The starting design is a 122-residue nanobody modelled against a phage N-6-adenine-methyltransferase from Hyphomicrobiales. All structures and effects on binding here are a prediction model's guesses, presumably reasonable but never measured.

Target sequence: MSGFIHAANSNEPGPRVYQPKFSGDNEWYTPARYVEMAREVMGAIDTDPASNATAQRTVRAATYYTAETNGLDKDWHGKVWMNPPYSRDLMPRFASKLISEYRSGRVTEAIVLTNNATDTAWFASLFDSAGAFCFTRGRIRFESPTKRNGGTLQMGQVFTYFGDKPARFYSVFSEIGHCMYAAMPAQQLTVAA

Starting design: EVQLVESGGGLVQPGRSLTLSCAASGFTVGDYNMGWYRQAPGKQRELVALIFGGPTLYADSVKGRFTISRDNAKNSIYLQMNSLRPEDTALYYCAKTRYISRLGIDDKGNYWGQGTQVTVSS

The predicted pose of the binder on its target:
Amino acid sequence: MSGFIHAANSNEPGPRVYQPKFSGDNEWYTPARYVEMAREVMGAIDTDPASNATAQRTVRAATYYTAETNGLDKDWHGKVWMNPPYSRDLMPRFASKLISEYRSGRVTEAIVLTNNATDTAWFASLFDSAGAFCFTRGRIRFESPTKRNGGTLQMGQVFTYFGDKPARFYSVFSEIGHCMYAAMPAQQLTVAA
Amino acid sequence: EVQLVESGGGLVQPGRSLTLSCAASGFTVGDYNMGWYRQAPGKQRELVALIFGGPTLYADSVKGRFTISRDNAKNSIYLQMNSLRPEDTALYYCAKTRYISRLGIDDKGNYWGQGTQVTVSS
Repeated sequence: MSGFIHAANSNEPGPRVYQPKFSGDNEWYTPARYVEMAREVMGAIDTDPASNATAQRTVRAATYYTAETNGLDKDWHGKVWMNPPYSRDLMPRFASKLISEYRSGRVTEAIVLTNNATDTAWFASLFDSAGAFCFTRGRIRFESPTKRNGGTLQMGQVFTYFGDKPARFYSVFSEIGHCMYAAMPAQQLTVAA
Repeated sequence: EVQLVESGGGLVQPGRSLTLSCAASGFTVGDYNMGWYRQAPGKQRELVALIFGGPTLYADSVKGRFTISRDNAKNSIYLQMNSLRPEDTALYYCAKTRYISRLGIDDKGNYWGQGTQVTVSS
């Protein structure tokens, strides 16, 4: 999947019928501004695991995967930018995969753009594992190379940061939203092995 | 090349103070999560104090006695240790801390200094 608002029918192999709430198509893409902010924080974008050739005109990841190559079946590495497909079955899989790759150390930093569906299990998993967050003040106006008008989702967006530079993320992303750091449990500090 | 060099340890009597220093090179301390950890003989390494982004965090055993600080101009972090106790005896490490989340701290993948010994005895 690319960094665009997802289509009703996935390009991945296998039988699937999905009708998303949003009236998007696979031609809606993240504006360059936000991708450049992510690059400013991380210094590079090594992997875009949910992408396509059009998205890569702005993302310019060293490695990218598409619906055809299926990023869920690949090892991700280094600094990751991800705008995963906003579908009921794919969003949890991309979220879980990112967390796994970050915990393994193959992914060293990540910035993930999602809707702010705080009541979902996949959002809870990202929220539990990340170091910082930015809830956008307004809604992102996604772009289309073939349509005159931008589009917005019915929900606001969140950028979720994984990595060891949360102060850098906070500084850069506070221009566009409400940033906060992960809170630690107040009563105990435990060092996991 | 990332380097962390701790200094300022020594032998002190209970109730006294020490200041530990950690000079960093190869990266900017102000951008990263930085912490002090300690390991007493026969025990696991434990977090003492942390700067992550803007906030600071302390182990309960040192709250009110220890203060972590950062000097970006010197690319250094410090640990001011007051009212030292024999239980504070340990090898103290400066670290660039990799994983911090609301579920806890994982020191796997930390970048460590060599450590500086603090001994508190009467």

Numbering runs sequentially along each chain, without an antibody scheme. In CDR1, Y32 and N33 lie along target residues D164 to P166. In CDR2, F52, P55 and L57 cover the target's Y181, M184 and L189. CDR3 sets Y99 against target Y102 and I100 against target M184, while its S101, R102 and L103 gather around target D128.

## Mutant 1: I100V

I100 in CDR3 rests against target M184. As a result of I100V, a great deal of predicted affinity is gained, and this mutant becomes the baseline, the design that receives the next swap. The valine only grazes target A130, G131 and P185, and binder D107 leaves target V191. These contacts do not explain the gain, though a smaller branched side chain may fit more easily.

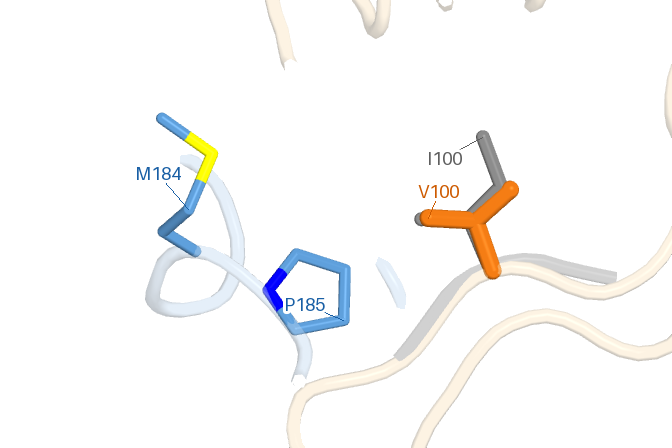
I100V, with the old side chain in gray, the new one in orange, and target M184 and P185 in blue. In every panel, a dashed line is a polar contact in that particular model; some don't hold up in repeat predictions, and the text doesn't count them.

## Mutant 2: L57P

L57 in CDR2 lies against target M184, P185 and Q187. For the L57P mutant, predicted affinity falls relative to the baseline. Proline keeps only M184, and while binder F52 picks up target P166, binder P55 loses target Y181. In these surroundings, the rigid ring may seat CDR2 less well.

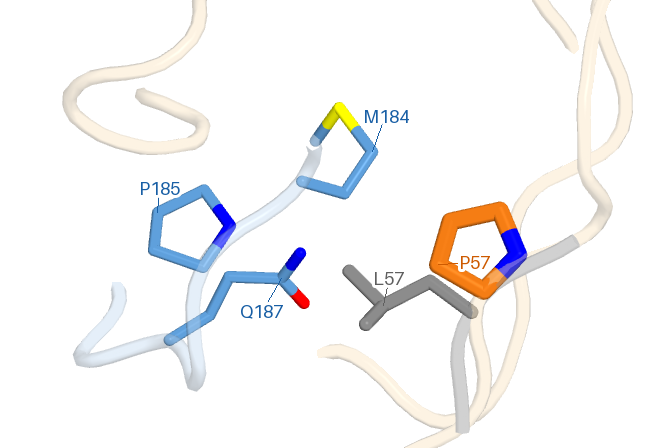
L57P beside target M184, P185 and Q187.

## Mutant 3: G53L

G53 in CDR2 skims target P166, A167 and Y181. Compared with the baseline, G53L produces much looser predicted binding. The nanobody can no longer be placed reliably, which suggests that the loop lacks room for leucine or needs glycine's backbone freedom.

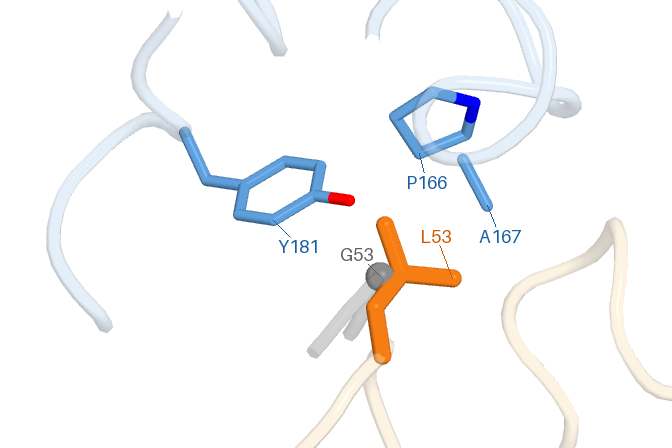
G53L with target P166, A167 and Y181.

## Mutant 4: Y58L

Y58 in CDR2 just reaches target Q187. It seems from the modelling that Y58L is unfavorable to binding. Leucine makes no consistent contact with the target, so the ring's longer reach, or its support of the loop, may matter.

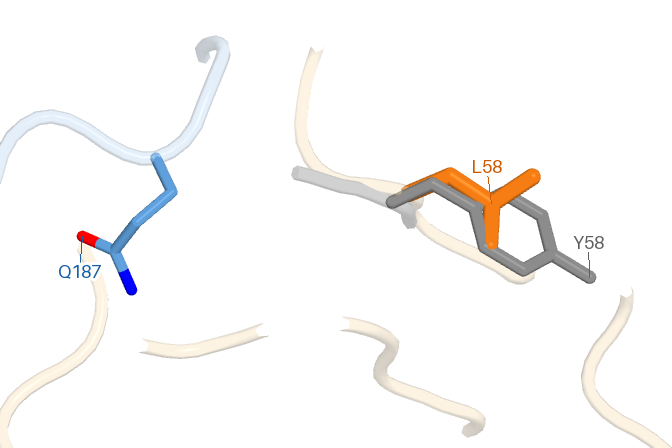
Y58L shown with target Q187.

## Mutant 5: L103H

L103 in CDR3 leans on target D128. As a result of L103H, much predicted affinity is lost. No dependable binding arrangement emerges, leaving no contacts to explain the loss. Possibly the flat, polar ring fits poorly where leucine sits.

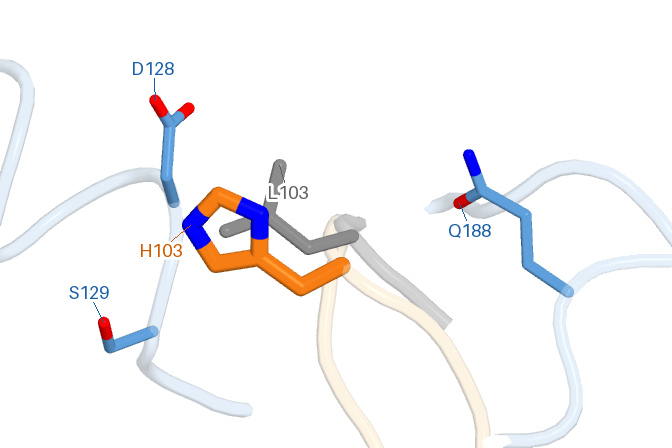
L103H with target D128, S129 and Q188.

## Mutant 6: F52Y

In the baseline, F52 of CDR2 only brushes target Y181, A182 and P185. For the F52Y mutant, computed affinity rises, and the swap joins I100V in the baseline. Tyrosine settles against target Y181 and M184 and hydrogen-bonds to the backbone of A182. The added hydroxyl probably anchors the ring on this largely nonpolar patch.

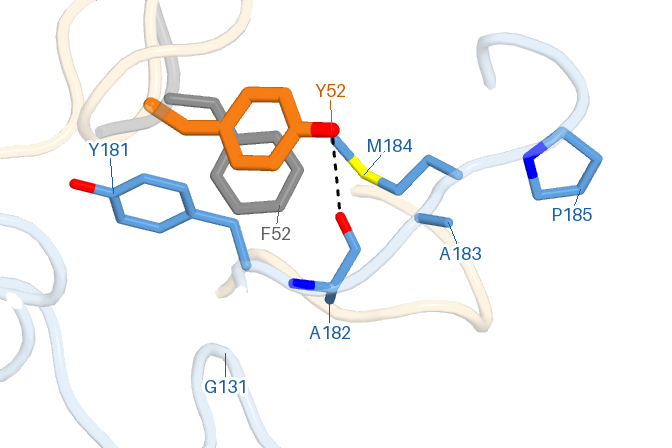
F52Y among target Y181, A182, M184 and their neighbors.

## Mutant 7: Y32K

Y32 in CDR1 lies across target D164 and K165. Y32K produces looser modelled binding than the baseline. Lysine keeps D164 but loses K165, although binder Y99 gains a hydrogen bond to the backbone of target R103. A broad, neutral ring probably suits this acid and base pair better than another positive charge does.

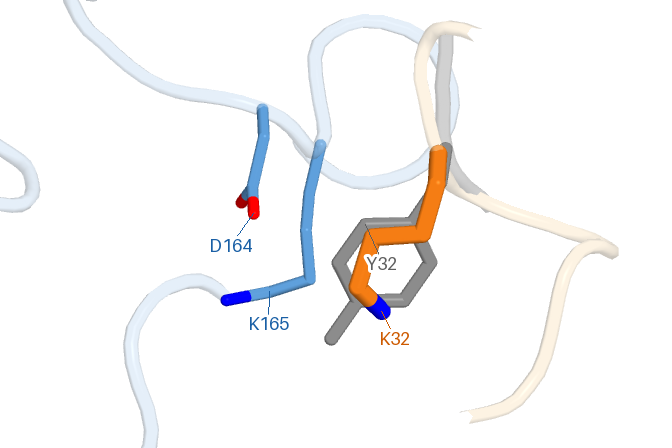
Y32K next to target D164 and K165.

## Mutant 8: D31N

D31 in CDR1 makes light contact along target D164 to R168. In the prediction, D31N seems strongly unfavorable to binding. Asparagine touches the same residues just as lightly, so contacts alone give no explanation. The lost negative charge may have complemented target K165 and R168.

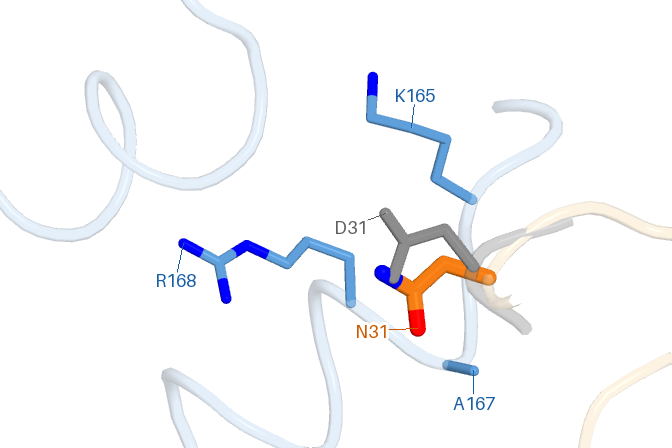
D31N near target K165, A167 and R168.

## Mutant 9: R98K

R98 in CDR3 rests on target T108. With R98K, predicted affinity is neither appreciably gained nor lost, and the baseline keeps arginine. Lysine hydrogen-bonds to the backbone of target T108, suggesting that either long, positive side chain can serve.

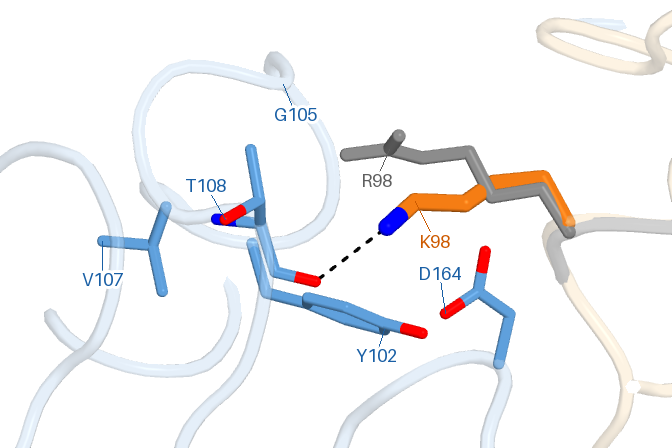
R98K with target Y102, V107, T108 and nearby residues.

## Mutant 10: R102I

R102 in CDR3 presses against target F127 and D128, holding the latter through a salt bridge and a hydrogen bond between backbones. For the R102I mutant, expected affinity falls sharply. Isoleucine still meets both residues and adds target A182 and A183, but those polar links disappear. Binder Y52 also loses its bond to target A182, and binder I105 leaves target M184. Nonpolar contact apparently cannot replace the charge pair.

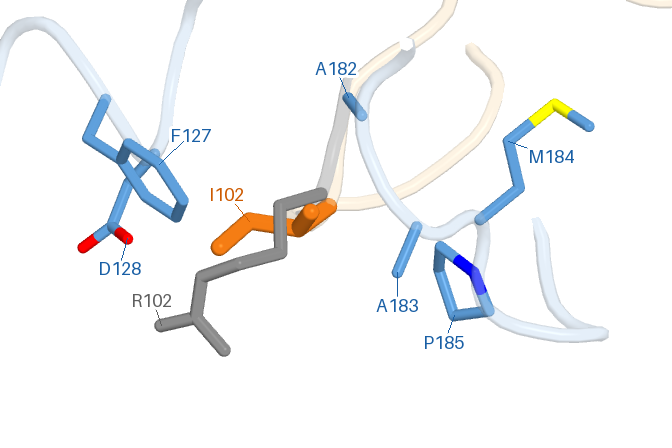
R102I facing target F127, D128 and A182 to P185.

## Mutant 11: R98N

This swap shortens and neutralizes binder R98, which contacts target T108. R98N produces far looser predicted binding than the baseline. Asparagine merely grazes target Y102, G163 and D164, and binder Y99 loses its hydrogen bond to the backbone of target Y102. Since lysine is tolerated, the position probably needs length, positive charge or both.

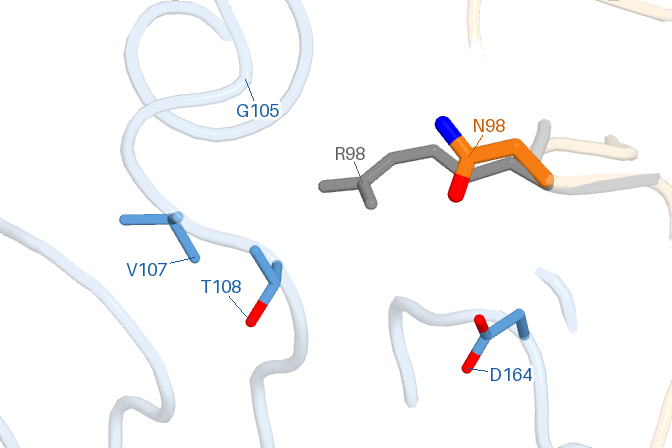
R98N with target G105, V107, T108 and D164.

## Mutant 12: N33L

N33 in CDR1 shares a main-chain hydrogen bond with target D164 and sits against P166. It seems that N33L, modelled in the baseline, is highly unfavorable to binding. Leucine keeps both contacts, but binder Y52 and Y99 lose their hydrogen bonds to the target backbone, and binder V100 loses the contact it now has with target M184. Binder R98 gains a bond to the backbone of target Y102. The small polar asparagine may help position the neighboring loops.

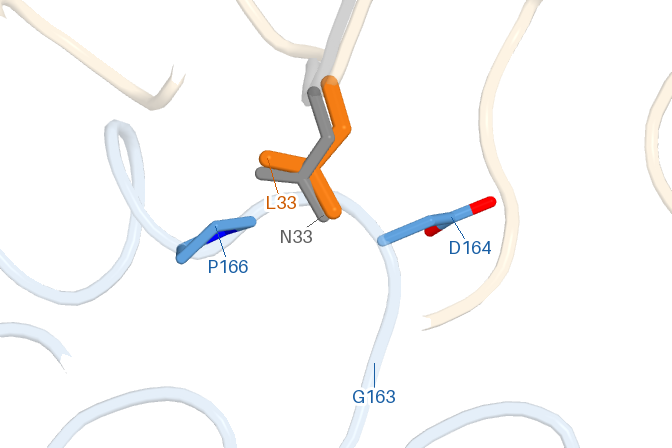
N33L beside target G163, D164 and P166.

## Mutant 13: K108Q

K108 in CDR3 hydrogen-bonds to the backbone of target R103. As a result of K108Q, computed affinity is lost. Glutamine finds no lasting partner on the target, perhaps because it lacks lysine's reach and charge.

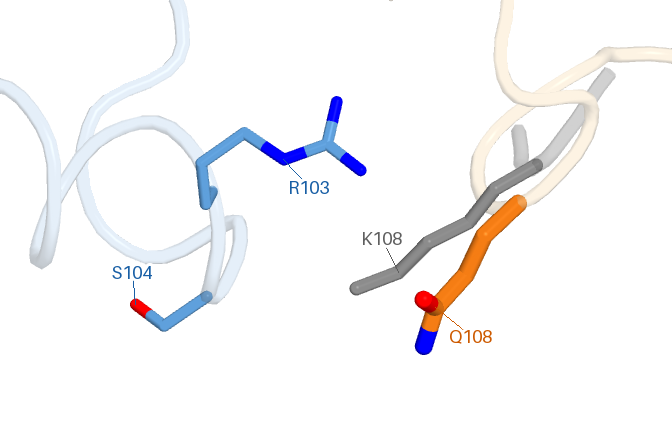
K108Q with target R103 and S104.

## Mutant 14: K108E

This swap reverses the charge of binder K108, the partner of target R103's backbone. For the K108E mutant, predicted affinity drops far below the baseline. The nanobody's placement becomes uncertain. Glutamate cannot donate lysine's hydrogen bond and may be repelled by target R103, which would explain why it fares worse than glutamine.

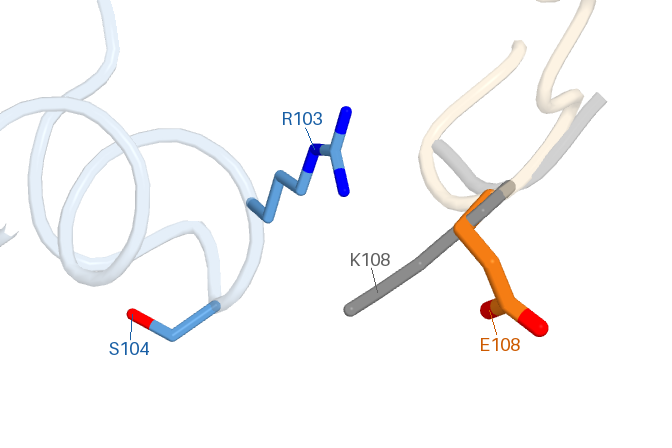
K108E with target R103 and S104.

## Mutant 15: A59H

A59 in CDR2 has no regular contact with the target. A59H produces roughly equivalent modelled binding and is not carried forward. Histidine just brushes target L189, so the position is probably too peripheral to matter much.

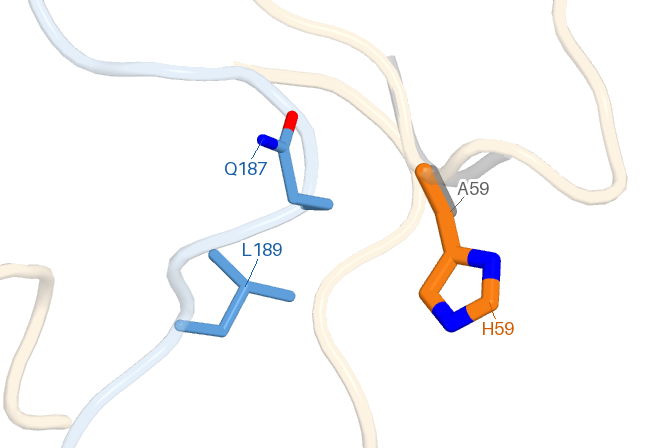
A59H near target Q187 and L189.

## Mutant 16: L57P alongside Y52

In the present baseline, L57 of CDR2 rests on target M184. Here the prediction suggests that L57P is favorable to binding, and the mutant becomes the baseline. Proline keeps M184 and adds target A186, which framework residue L47 now meets too. Binder N33 settles against target D164, and binder R98 replaces Y99 in bonding to the backbone of target Y102. Meanwhile, binder P55 leaves target Y181 and binder I105 leaves target M184.

Only F52Y separates this mutant from the earlier, unfavorable L57P. Tyrosine may hold CDR2 in a position where proline's rigidity helps.

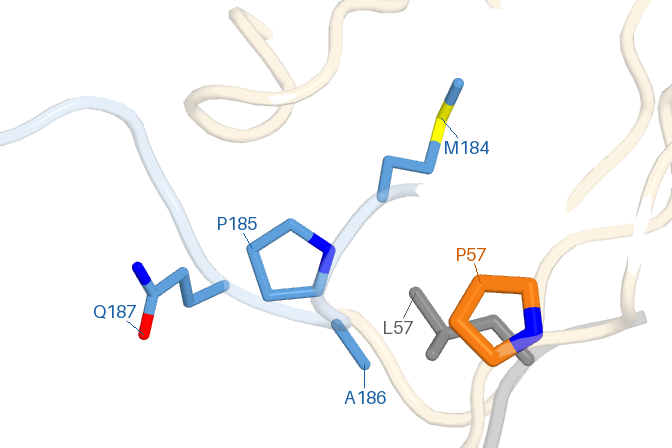
L57P along target M184, P185, A186 and Q187.

## Mutant 17: G104W

G104 in CDR3 lightly touches target P185, Q187 and L189. As a result of G104W, predicted affinity is lost. Tryptophan lies against target R103, but binder Y99 loses its hydrogen bond to that residue, and binder L47 and P57 both leave target A186. The bulky ring probably makes its contact by displacing better ones.

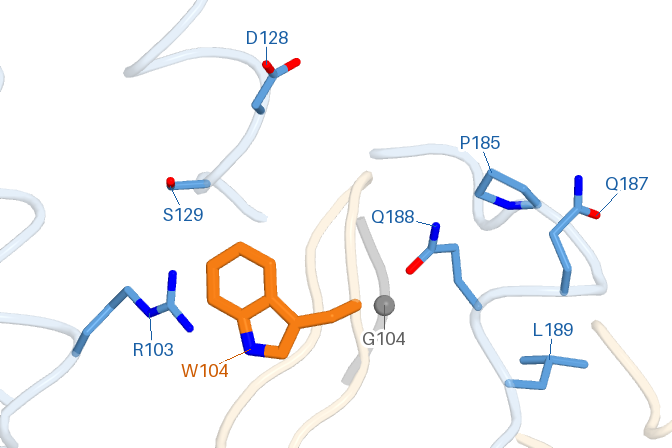
G104W with target R103, P185, Q187, L189 and nearby residues.

## Mutant 18: L103T

L103 in CDR3 still sits against target D128. For the L103T mutant, expected affinity falls. Threonine keeps that contact, but binder L47 leaves target A186, binder Y99 leaves target L189, and binder I105 loses a main-chain bond with target Q187. Together with histidine's result, this suggests that leucine's shape and nonpolar character help seat CDR3.

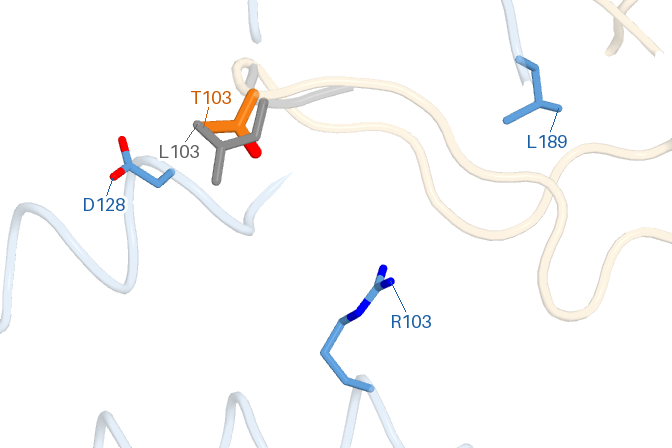
L103T with target R103, D128 and L189.

## The best design and what the target favors

The best design carries I100V, F52Y and L57P. Its predicted binding is far better than the starting design's, and its interface is modelled with confidence.

Final sequence: EVQLVESGGGLVQPGRSLTLSCAASGFTVGDYNMGWYRQAPGKQRELVALIYGGPTPYADSVKGRFTISRDNAKNSIYLQMNSLRPEDTALYYCAKTRYVSRLGIDDKGNYWGQGTQVTVSS

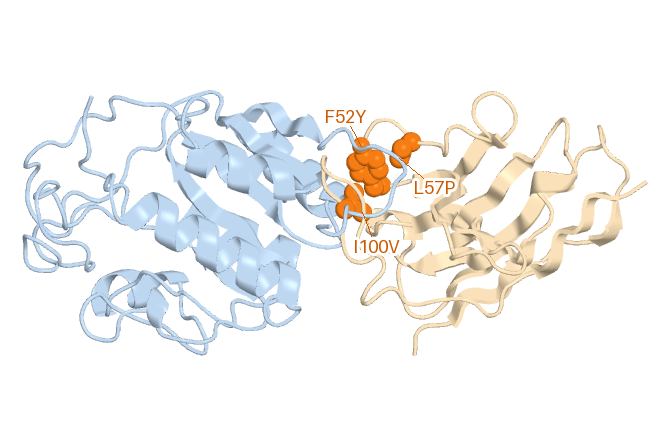
The final complex, with the target in pale blue, the binder in pale orange and the swapped side chains as orange spheres.

Around target Y181 to A186, the predictions favor compact nonpolar side chains and a ring that can hydrogen-bond. Binder L50, Y52, P57 and V100 converge on target M184, with proline helping only alongside Y52. Nearby, the backbone of binder I105 pairs with those of target Q187 and L189.

Elsewhere they favor well-placed charges on the binder: R102 for the salt bridge with target D128, acidic D31 near target K165 and R168, arginine or lysine at 98, and lysine at 108. They also prefer aromatic Y32 and small, polar N33 along target D164 to P166, and leucine at binder 103. Binder Y99 and S101 supply further hydrogen bonds, though neither is varied here.

The predictions disfavor neutralizing or reversing those charges, putting bulk at binder G53 or G104, and making binder L103 polar. They also caution against judging a side chain by its own contacts, since a swap can keep them all while loosening the loops around it.